# Reshaping a nanobody interface against CutA

The starting design is a 123-residue nanobody (VHH) modelled against CutA, a divalent-cation tolerance protein from Pseudomonadota. It rests its CDR2 side on a target helix and lays CDR3 across the following loop and the neighbouring strands.

Target sequence: MNIELCLVLTTVANRDDAARLADALLTAHLAACVQCEAIESRYWWQGELCCDDEVRLVIKTARHLYAVVEALLLAQHPYNCPQIVCVNVDAVSTAYRDWAAGVLSAAADIG

Starting nanobody: QVQLVETGGGLVQAGGSLRLSCVASGGFDGIIAMGWFRQAPGKERDFVAGIVIDSGSTYYQDSVKGRFTISRDNAKNTVYLQMNSLKPEDTAVYYCKAKDKSLIGPRSRDGVWGRGTLVTVSS

Predicted structure:
Amino acid sequence: MNIELCLVLTTVANRDDAARLADALLTAHLAACVQCEAIESRYWWQGELCCDDEVRLVIKTARHLYAVVEALLLAQHPYNCPQIVCVNVDAVSTAYRDWAAGVLSAAADIG
Amino acid sequence: QVQLVETGGGLVQAGGSLRLSCVASGGFDGIIAMGWFRQAPGKERDFVAGIVIDSGSTYYQDSVKGRFTISRDNAKNTVYLQMNSLKPEDTAVYYCKAKDKSLIGPRSRDGVWGRGTLVTVSS
């Protein structure tokens, strides 16, 4: 199988929210792996410079699943307007691609 | 602030169908996603179905997949939930929820909820 992998990035306020989203994605077979990492976000909003601690999810998935991943995230994300960004994977080791393809191909039909 | 009003609930026999409607007062301007949740007595509010307003992409909870369909009518600022092959375990108060772009990142909260509409499925 010549699967095209991508990374989907999103952020939440804490590890409990990160775990819930990661588990939802994995249980739905929409991610091969979800990595969670502590980050600090700085951004302008309503004229103020904001600084917040967050947890970033790095979602390893397939490009053809992006629209369903986005729909799940928007459905279950605790934020009103979350960051959801897709990054294409240009190259990946064969063993990792084969493993990810196996995990993702076990998915039930997702509408 | 947008307000959501659900209609279409009622009493129906198992195997029957209902269509719920959720009207977004003030329109879809700024709304990025809408969805349906349900809460049976004594239980937590559970996700049912969601739709991304721009793309039309949908996501369904496994227990309703194939039986329920979420759709939108942008001209009427309305999201629908068509519920077919209803079962007694579908009995719940159904809530509409909207996410909007006015609150971004960690400063956003749970979004906007409607008041709910009761669906009762009798055996």

Numbering runs sequentially along each chain and follows no antibody scheme. Binder residues A33, F47, V52, S57 and Y59 cover the helix face formed by target A67, A71, L72, L74 and A75. Binder K99 hydrogen bonds to the backbone just past that helix, and other CDR3 residues bond to target N80 and C81. Binder P106 and R107 reach the strands, where R107 lies against target Y43, W45 and C50 and forms a salt bridge with D52.

All structures and binding effects here are computed, and only experiments could confirm them. Each mutant is compared with its parent, the best design up to that point.

## Mutant 1: Y59->F

Y59 in CDR2 lies against target A71 and L72, and phenylalanine removes only its hydroxyl. Predicted binding is far weaker, and the mutant has no reliable binding mode. The contacts do not explain this, since the hydroxyl has no evident partner on the target.

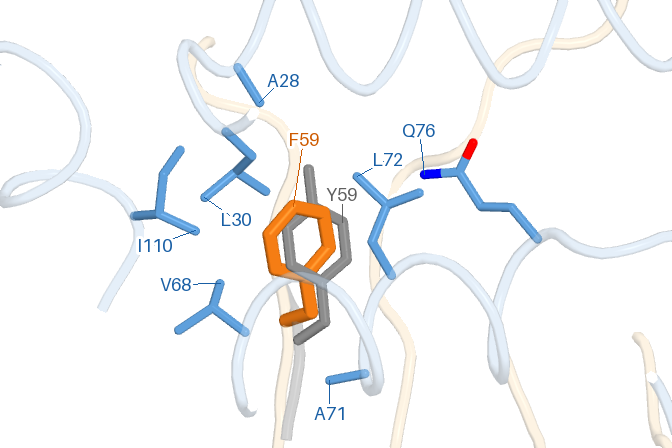
Y59->F, with the old side chain in gray, the new one in orange, and target residues including A71 and L72 in blue. Dashes in these pictures mark polar contacts in a single prediction; only those that persist from model to model count as bonds in the text.

## Mutant 2: L103->K

L103 in CDR3 touches target W45, while its backbone hydrogen bonds to that of target C81. With lysine here, predicted affinity falls sharply. The complex cannot be modelled with confidence, but a long, charged side chain may be a poor match for this spot beside the tryptophan.

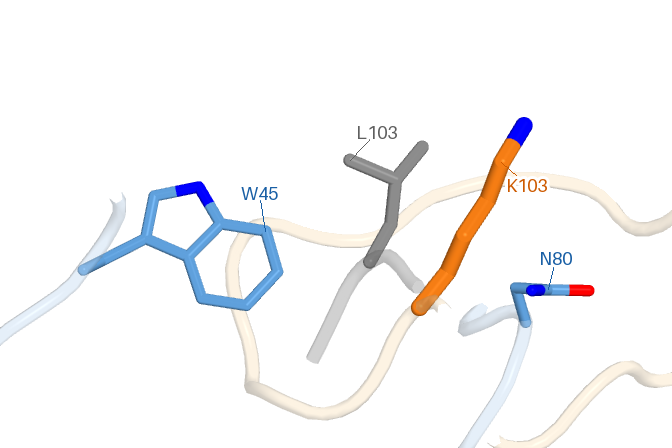
L103->K, shown with target W45 and N80.

## Mutant 3: S108->D

The serine at CDR3 position 108 sits against target N80 and hydrogen bonds to its backbone. Aspartate makes predicted binding much weaker and leaves the nanobody's placement uncertain. A carboxylate cannot donate a hydrogen bond as a hydroxyl can, and its charge is probably costly near backbone oxygens.

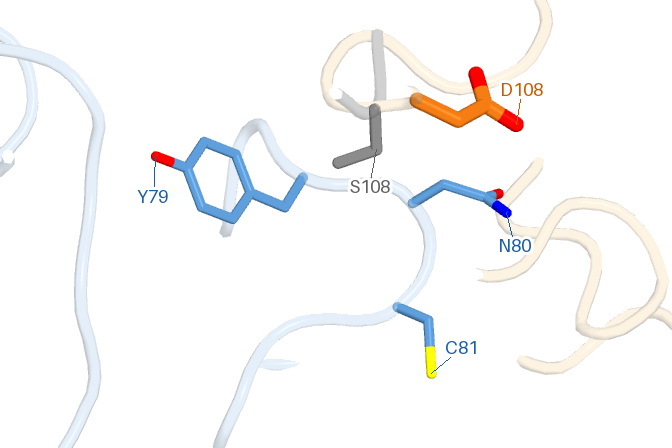
S108->D beside target Y79, N80 and C81.

## Mutant 4: T58->L

T58 in CDR2 only grazes target A71. Predicted affinity falls steeply with leucine, and no dependable pose emerges. So little direct contact is at stake that the cause may lie within the nanobody, where a compact, beta-branched residue could suit the local backbone better.

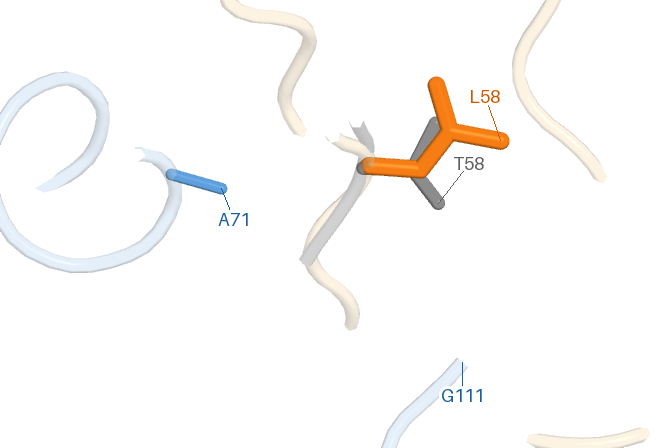
T58->L laid onto the parent's pose, near target A71.

## Mutant 5: D100->N

D100 in CDR3 makes only marginal contact with target N80 and C81. Asparagine keeps its shape and removes its charge. The result is far weaker predicted binding, with no trustworthy model of the complex. The carboxylate might help organize CDR3, though the target contacts do not establish a reason.

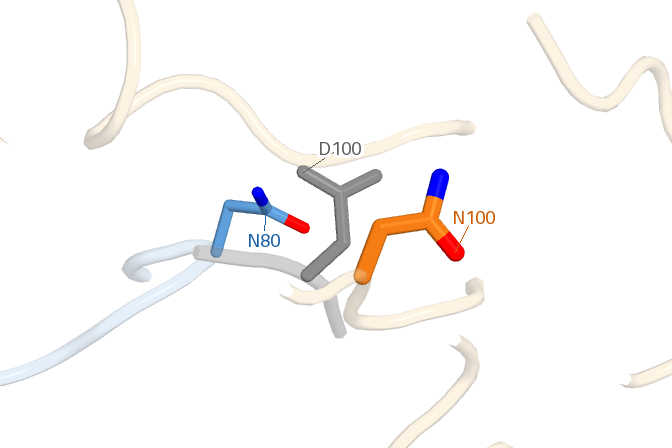
D100->N next to target N80.

## Mutant 6: G111->A

This replacement adds a methyl group to a CDR3 glycine that just brushes target N80. Predicted affinity falls a long way, and the binding mode becomes uncertain. Glycine allows backbone angles that alanine disfavors, so the loop may need that freedom here.

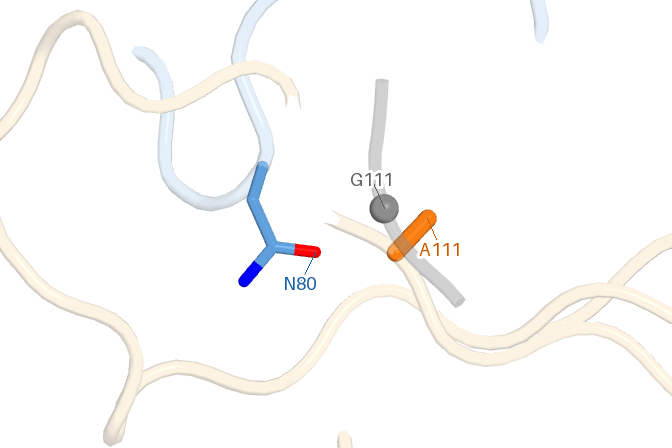
Binder replacement G111->A, shown with target N80.

## Mutant 7: K99->N

K99 in CDR3 lies along target L74 and N80 and hydrogen bonds to the backbone of H77 and Y79. Predicted binding is much weaker with asparagine, and no convincing complex forms. The shorter, neutral side chain probably cannot reach the carbonyls available to lysine. The starting design remains the parent.

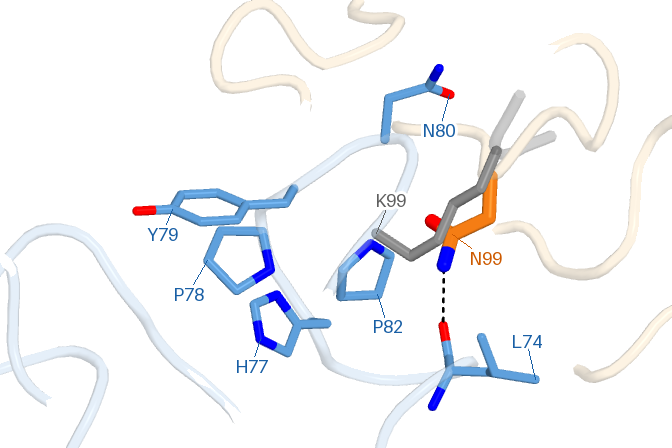
K99->N among target L74, H77, Y79 and N80.

## Mutant 8: L103->A

Alanine trims the leucine that touches target W45 and shares a backbone hydrogen bond with target C81. Predicted affinity rises, and this mutant becomes the parent.

A103 still touches W45, although its bond to C81 is gone. Binder S108 now bonds to the C81 backbone, and binder I32 gains contact with target L74. A smaller side chain may let the loops settle more comfortably. Taken with the lysine result, this suggests a preference for something small and nonpolar.

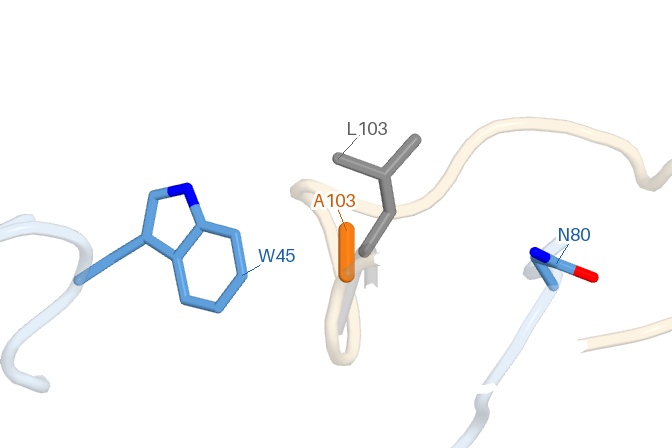
L103->A, shown with target W45 and N80.

## Mutant 9: I104->H

In the new parent, I104 in CDR3 leans on target W45. Histidine gives weaker predicted binding and is not kept. It still touches W45, but binder S108 loses its packing against target N80 and its hydrogen bonds to the N80 and C81 backbone. The cost therefore seems to come from a disturbance further along CDR3.

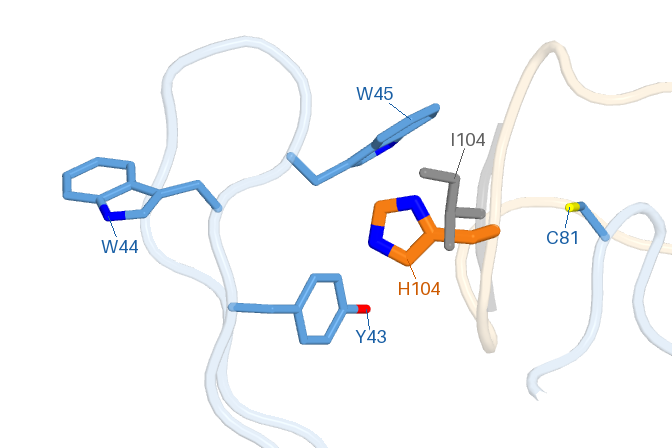
I104->H near target Y43, W45 and C81.

## Mutant 10: G50->F

G50 in CDR2 has no side chain and makes no consistent contact with the target. With phenylalanine, predicted binding is stronger, so the parent now carries both A103 and F50.

The new ring rests on target L74 and A75, and binder K99 gains a hydrogen bond to the L74 backbone. The likely explanation is that phenylalanine fills an empty space over the helix and buries nonpolar surface. An alanine such as A75 leaves room for a large ring to approach.

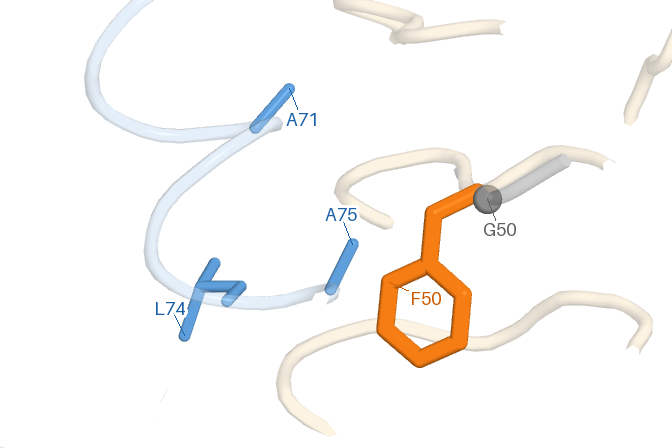
G50->F facing target A71, L74 and A75.

## Mutant 11: I104->H

Histidine again replaces the isoleucine that touches target W45, now with F50 present. Predicted affinity is about unchanged, and the parent keeps isoleucine. H104 contacts target C81 in place of W45, and the earlier losses at binder S108 do not recur. This parent may accommodate a shift in CDR3 more easily.

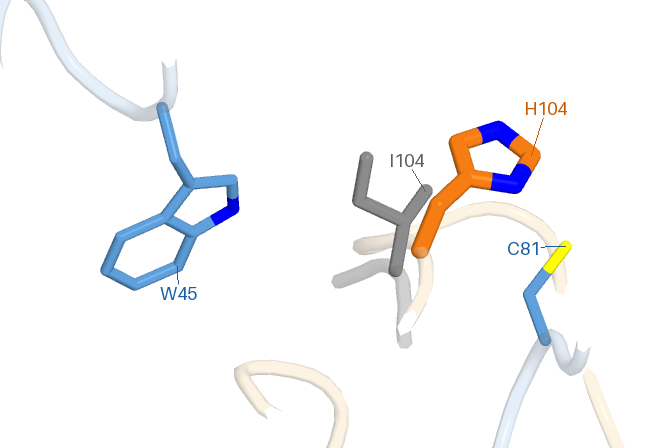
I104->H with target W45 and C81.

## Mutant 12: K99->F

K99 now hydrogen bonds to the backbone of target L74, H77 and Y79, besides touching L74 and N80. Phenylalanine makes predicted affinity fall sharply, leaving no reliable pose. A ring offers nonpolar surface but donates no hydrogen bonds, so it presumably leaves the carbonyls at the helix end without a partner.

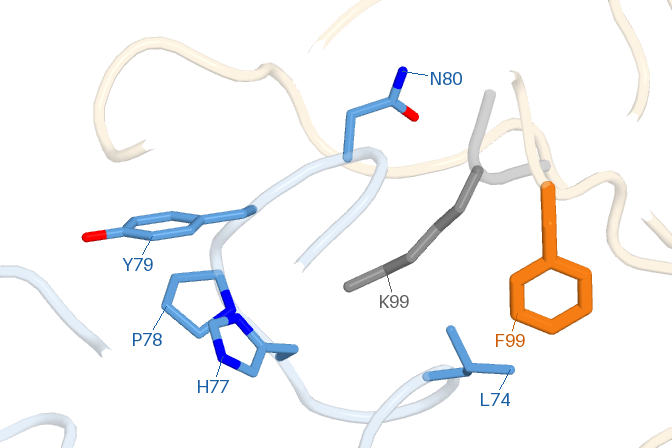
K99->F among target L74, H77, P78, Y79 and N80.

## Mutant 13: K99->Q

Glutamine puts a fairly long, neutral hydrogen bond donor in place of the lysine that bonds to target L74, H77 and Y79. Predicted binding is far weaker, and the complex is again poorly defined.

All three replacements of K99 point to a need for lysine's reach, its charge or both. That makes chemical sense, because the C-terminal end of a helix presents free carbonyl oxygens that favor a nearby positive group.

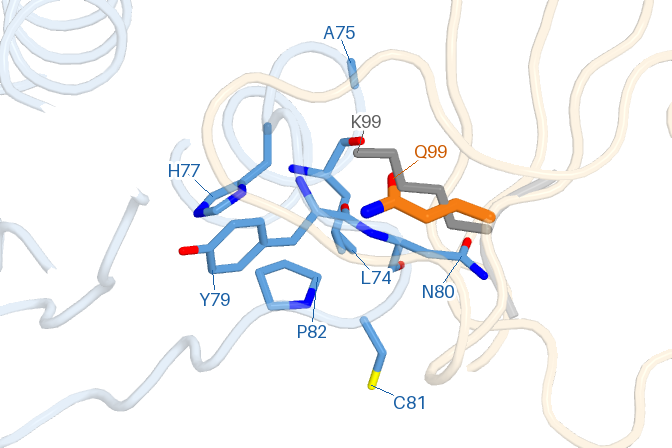
K99->Q laid onto the parent's pose, near target L74, H77, Y79 and N80.

## Mutant 14: T58->V

T58 lightly brushes target V68 and A71, and valine exchanges its hydroxyl for a methyl. Predicted affinity holds roughly level, so the parent stays. V58 remains just as peripheral, while binder S108 picks up contact with target Y79. Valine may be tolerated because it keeps threonine's branched shape, although leucine was tested in a different parent, which clouds the comparison.

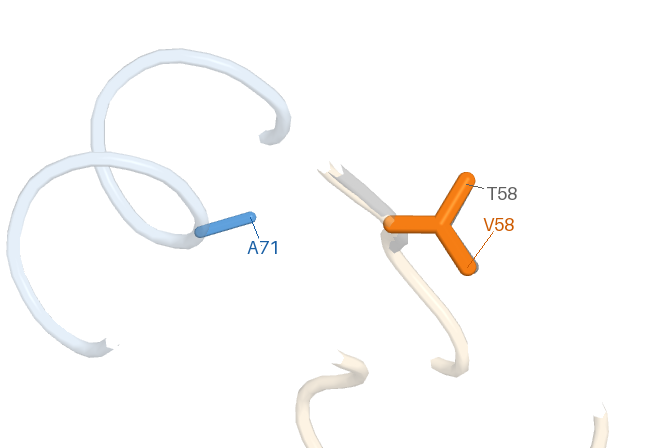
T58->V near target A71.

## Mutant 15: Y59->F

The tyrosine against target A71 and L72 loses its hydroxyl again, this time in the parent carrying A103 and F50. Predicted binding is essentially the same, and the replacement is not adopted. F59 touches the same two residues, so the ring appears sufficient here. The contrast with mutant 1 may mean that the starting pose was more easily upset.

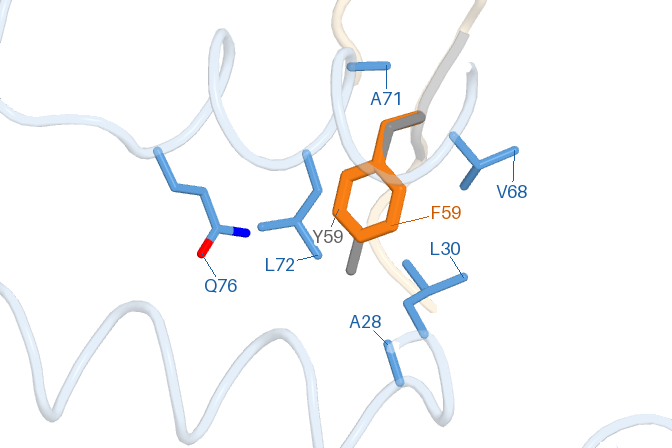
Y59->F with target V68, A71, L72 and Q76.

## Mutant 16: S57->G

S57 in CDR2 rests on target A67. Removing its side chain leaves predicted affinity about where it was, and serine stays. G57 only skims target A67 and A71. Elsewhere, binder V52 gains contact with target E70, while binder R109 loses its backbone hydrogen bond to target N80. These small shifts may offset one another.

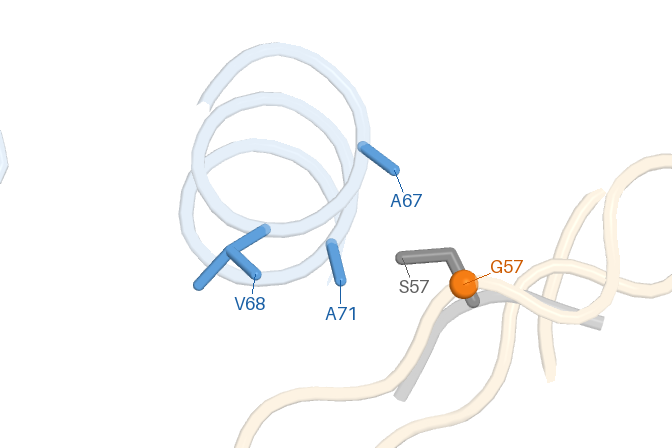
S57->G beside target A67, V68 and A71.

## Mutant 17: S108->V

Valine replaces the serine that touches target N80 and hydrogen bonds to its backbone. Predicted affinity rises, and V108 joins A103 and F50 in the parent.

V108 touches both W45 and N80 on the target and bonds to the N80 backbone through its own backbone. Binder R109 gives up its bond to N80 and gains contact with target Y79, while binder I104 leaves W45. Valine seems to take over covering the tryptophan while the main chain supplies the polar link. Such a nonpolar role would also fit the poor result with aspartate.

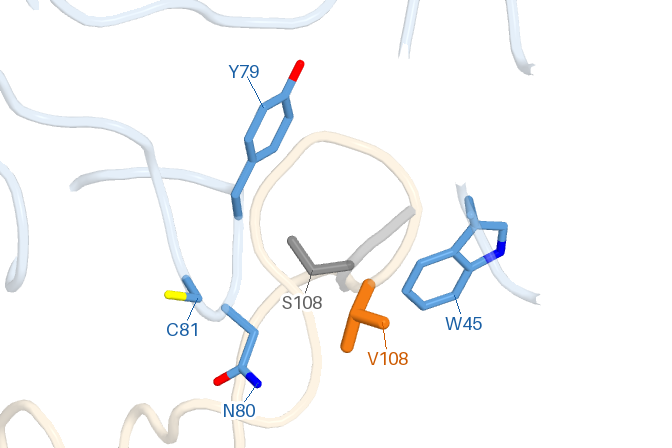
S108->V among target W45, Y79, N80 and C81.

## Mutant 18: Y59->F

Y59 still lies on target A71 and L72 when phenylalanine is tried alongside V108. There is no clear change in predicted binding, and tyrosine is retained. Both contacts persist, supporting the view that the hydroxyl contributes little in these later parents.

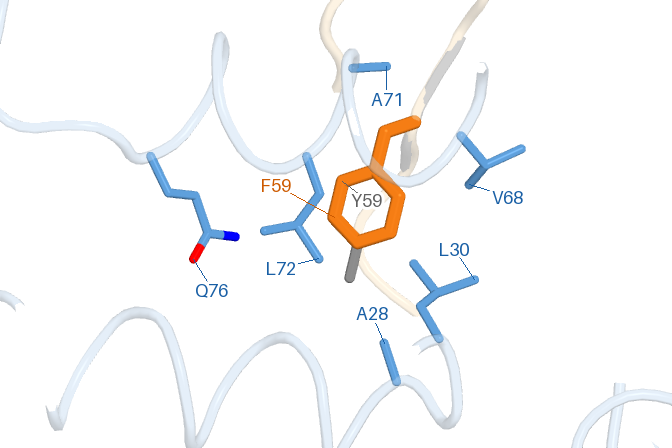
Y59->F near target A28, L30, A71 and L72.

## Mutant 19: F50->Q

Glutamine replaces the ring that covers target L74 and A75. Predicted binding is far weaker, so F50 stays.

Q50 still touches both residues and even adds hydrogen bonds to the backbone of target A71 and A75. However, binder S57 loses the packing and the hydrogen bond it makes with target A67 in the parent. Burying an amide on this nonpolar patch probably costs more than the new bonds repay, and it may also shift CDR2.

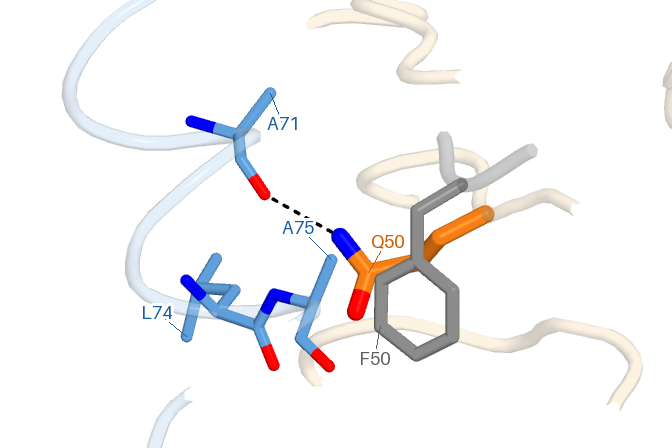
F50->Q facing target A71, L74 and A75.

## The resulting design and what CutA wants

The best design overall is mutant 17, which carries G50->F + L103->A + S108->V. Its predicted binding is far stronger than that of the starting design, and its interface is modelled with confidence.

Final nanobody: QVQLVETGGGLVQAGGSLRLSCVASGGFDGIIAMGWFRQAPGKERDFVAFIVIDSGSTYYQDSVKGRFTISRDNAKNTVYLQMNSLKPEDTAVYYCKAKDKSAIGPRVRDGVWGRGTLVTVSS

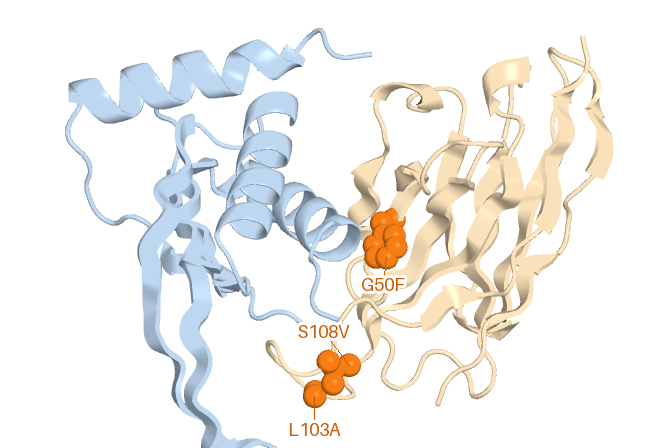
The whole final complex, with the target in pale blue, the binder in pale orange and the side chains that differ from the start as orange spheres.

Along the target helix, the predictions favor nonpolar cover for A71, L72, L74 and A75. Binder A33, F47 and V52 provide it together with aromatic rings at 50 and 59. In the later parents, either tyrosine or phenylalanine serves at 59. At the end of the helix, the predictions strongly favor lysine at binder position 99, bonding to the backbone of target H77 and Y79.

Around target W45, N80 and C81, they favor compact nonpolar side chains at binder positions 103 and 108, with backbone hydrogen bonds from G105 and V108 securing the target loop. In the final model, binder D100 and S102 also bond to target N80, and binder D110 to target P78. Binder P106 and R107 cover target Y43, with R107 keeping its salt bridge to D52, although neither position was varied.

The predictions argue against replacing K99, putting glutamine at 50, or introducing lysine at 103 or aspartate at 108. T58->L, D100->N and G111->A are also best avoided, with the caveat that they were tested only in the starting design. As Y59->F shows, the same replacement can fare very differently once the rest of the interface changes.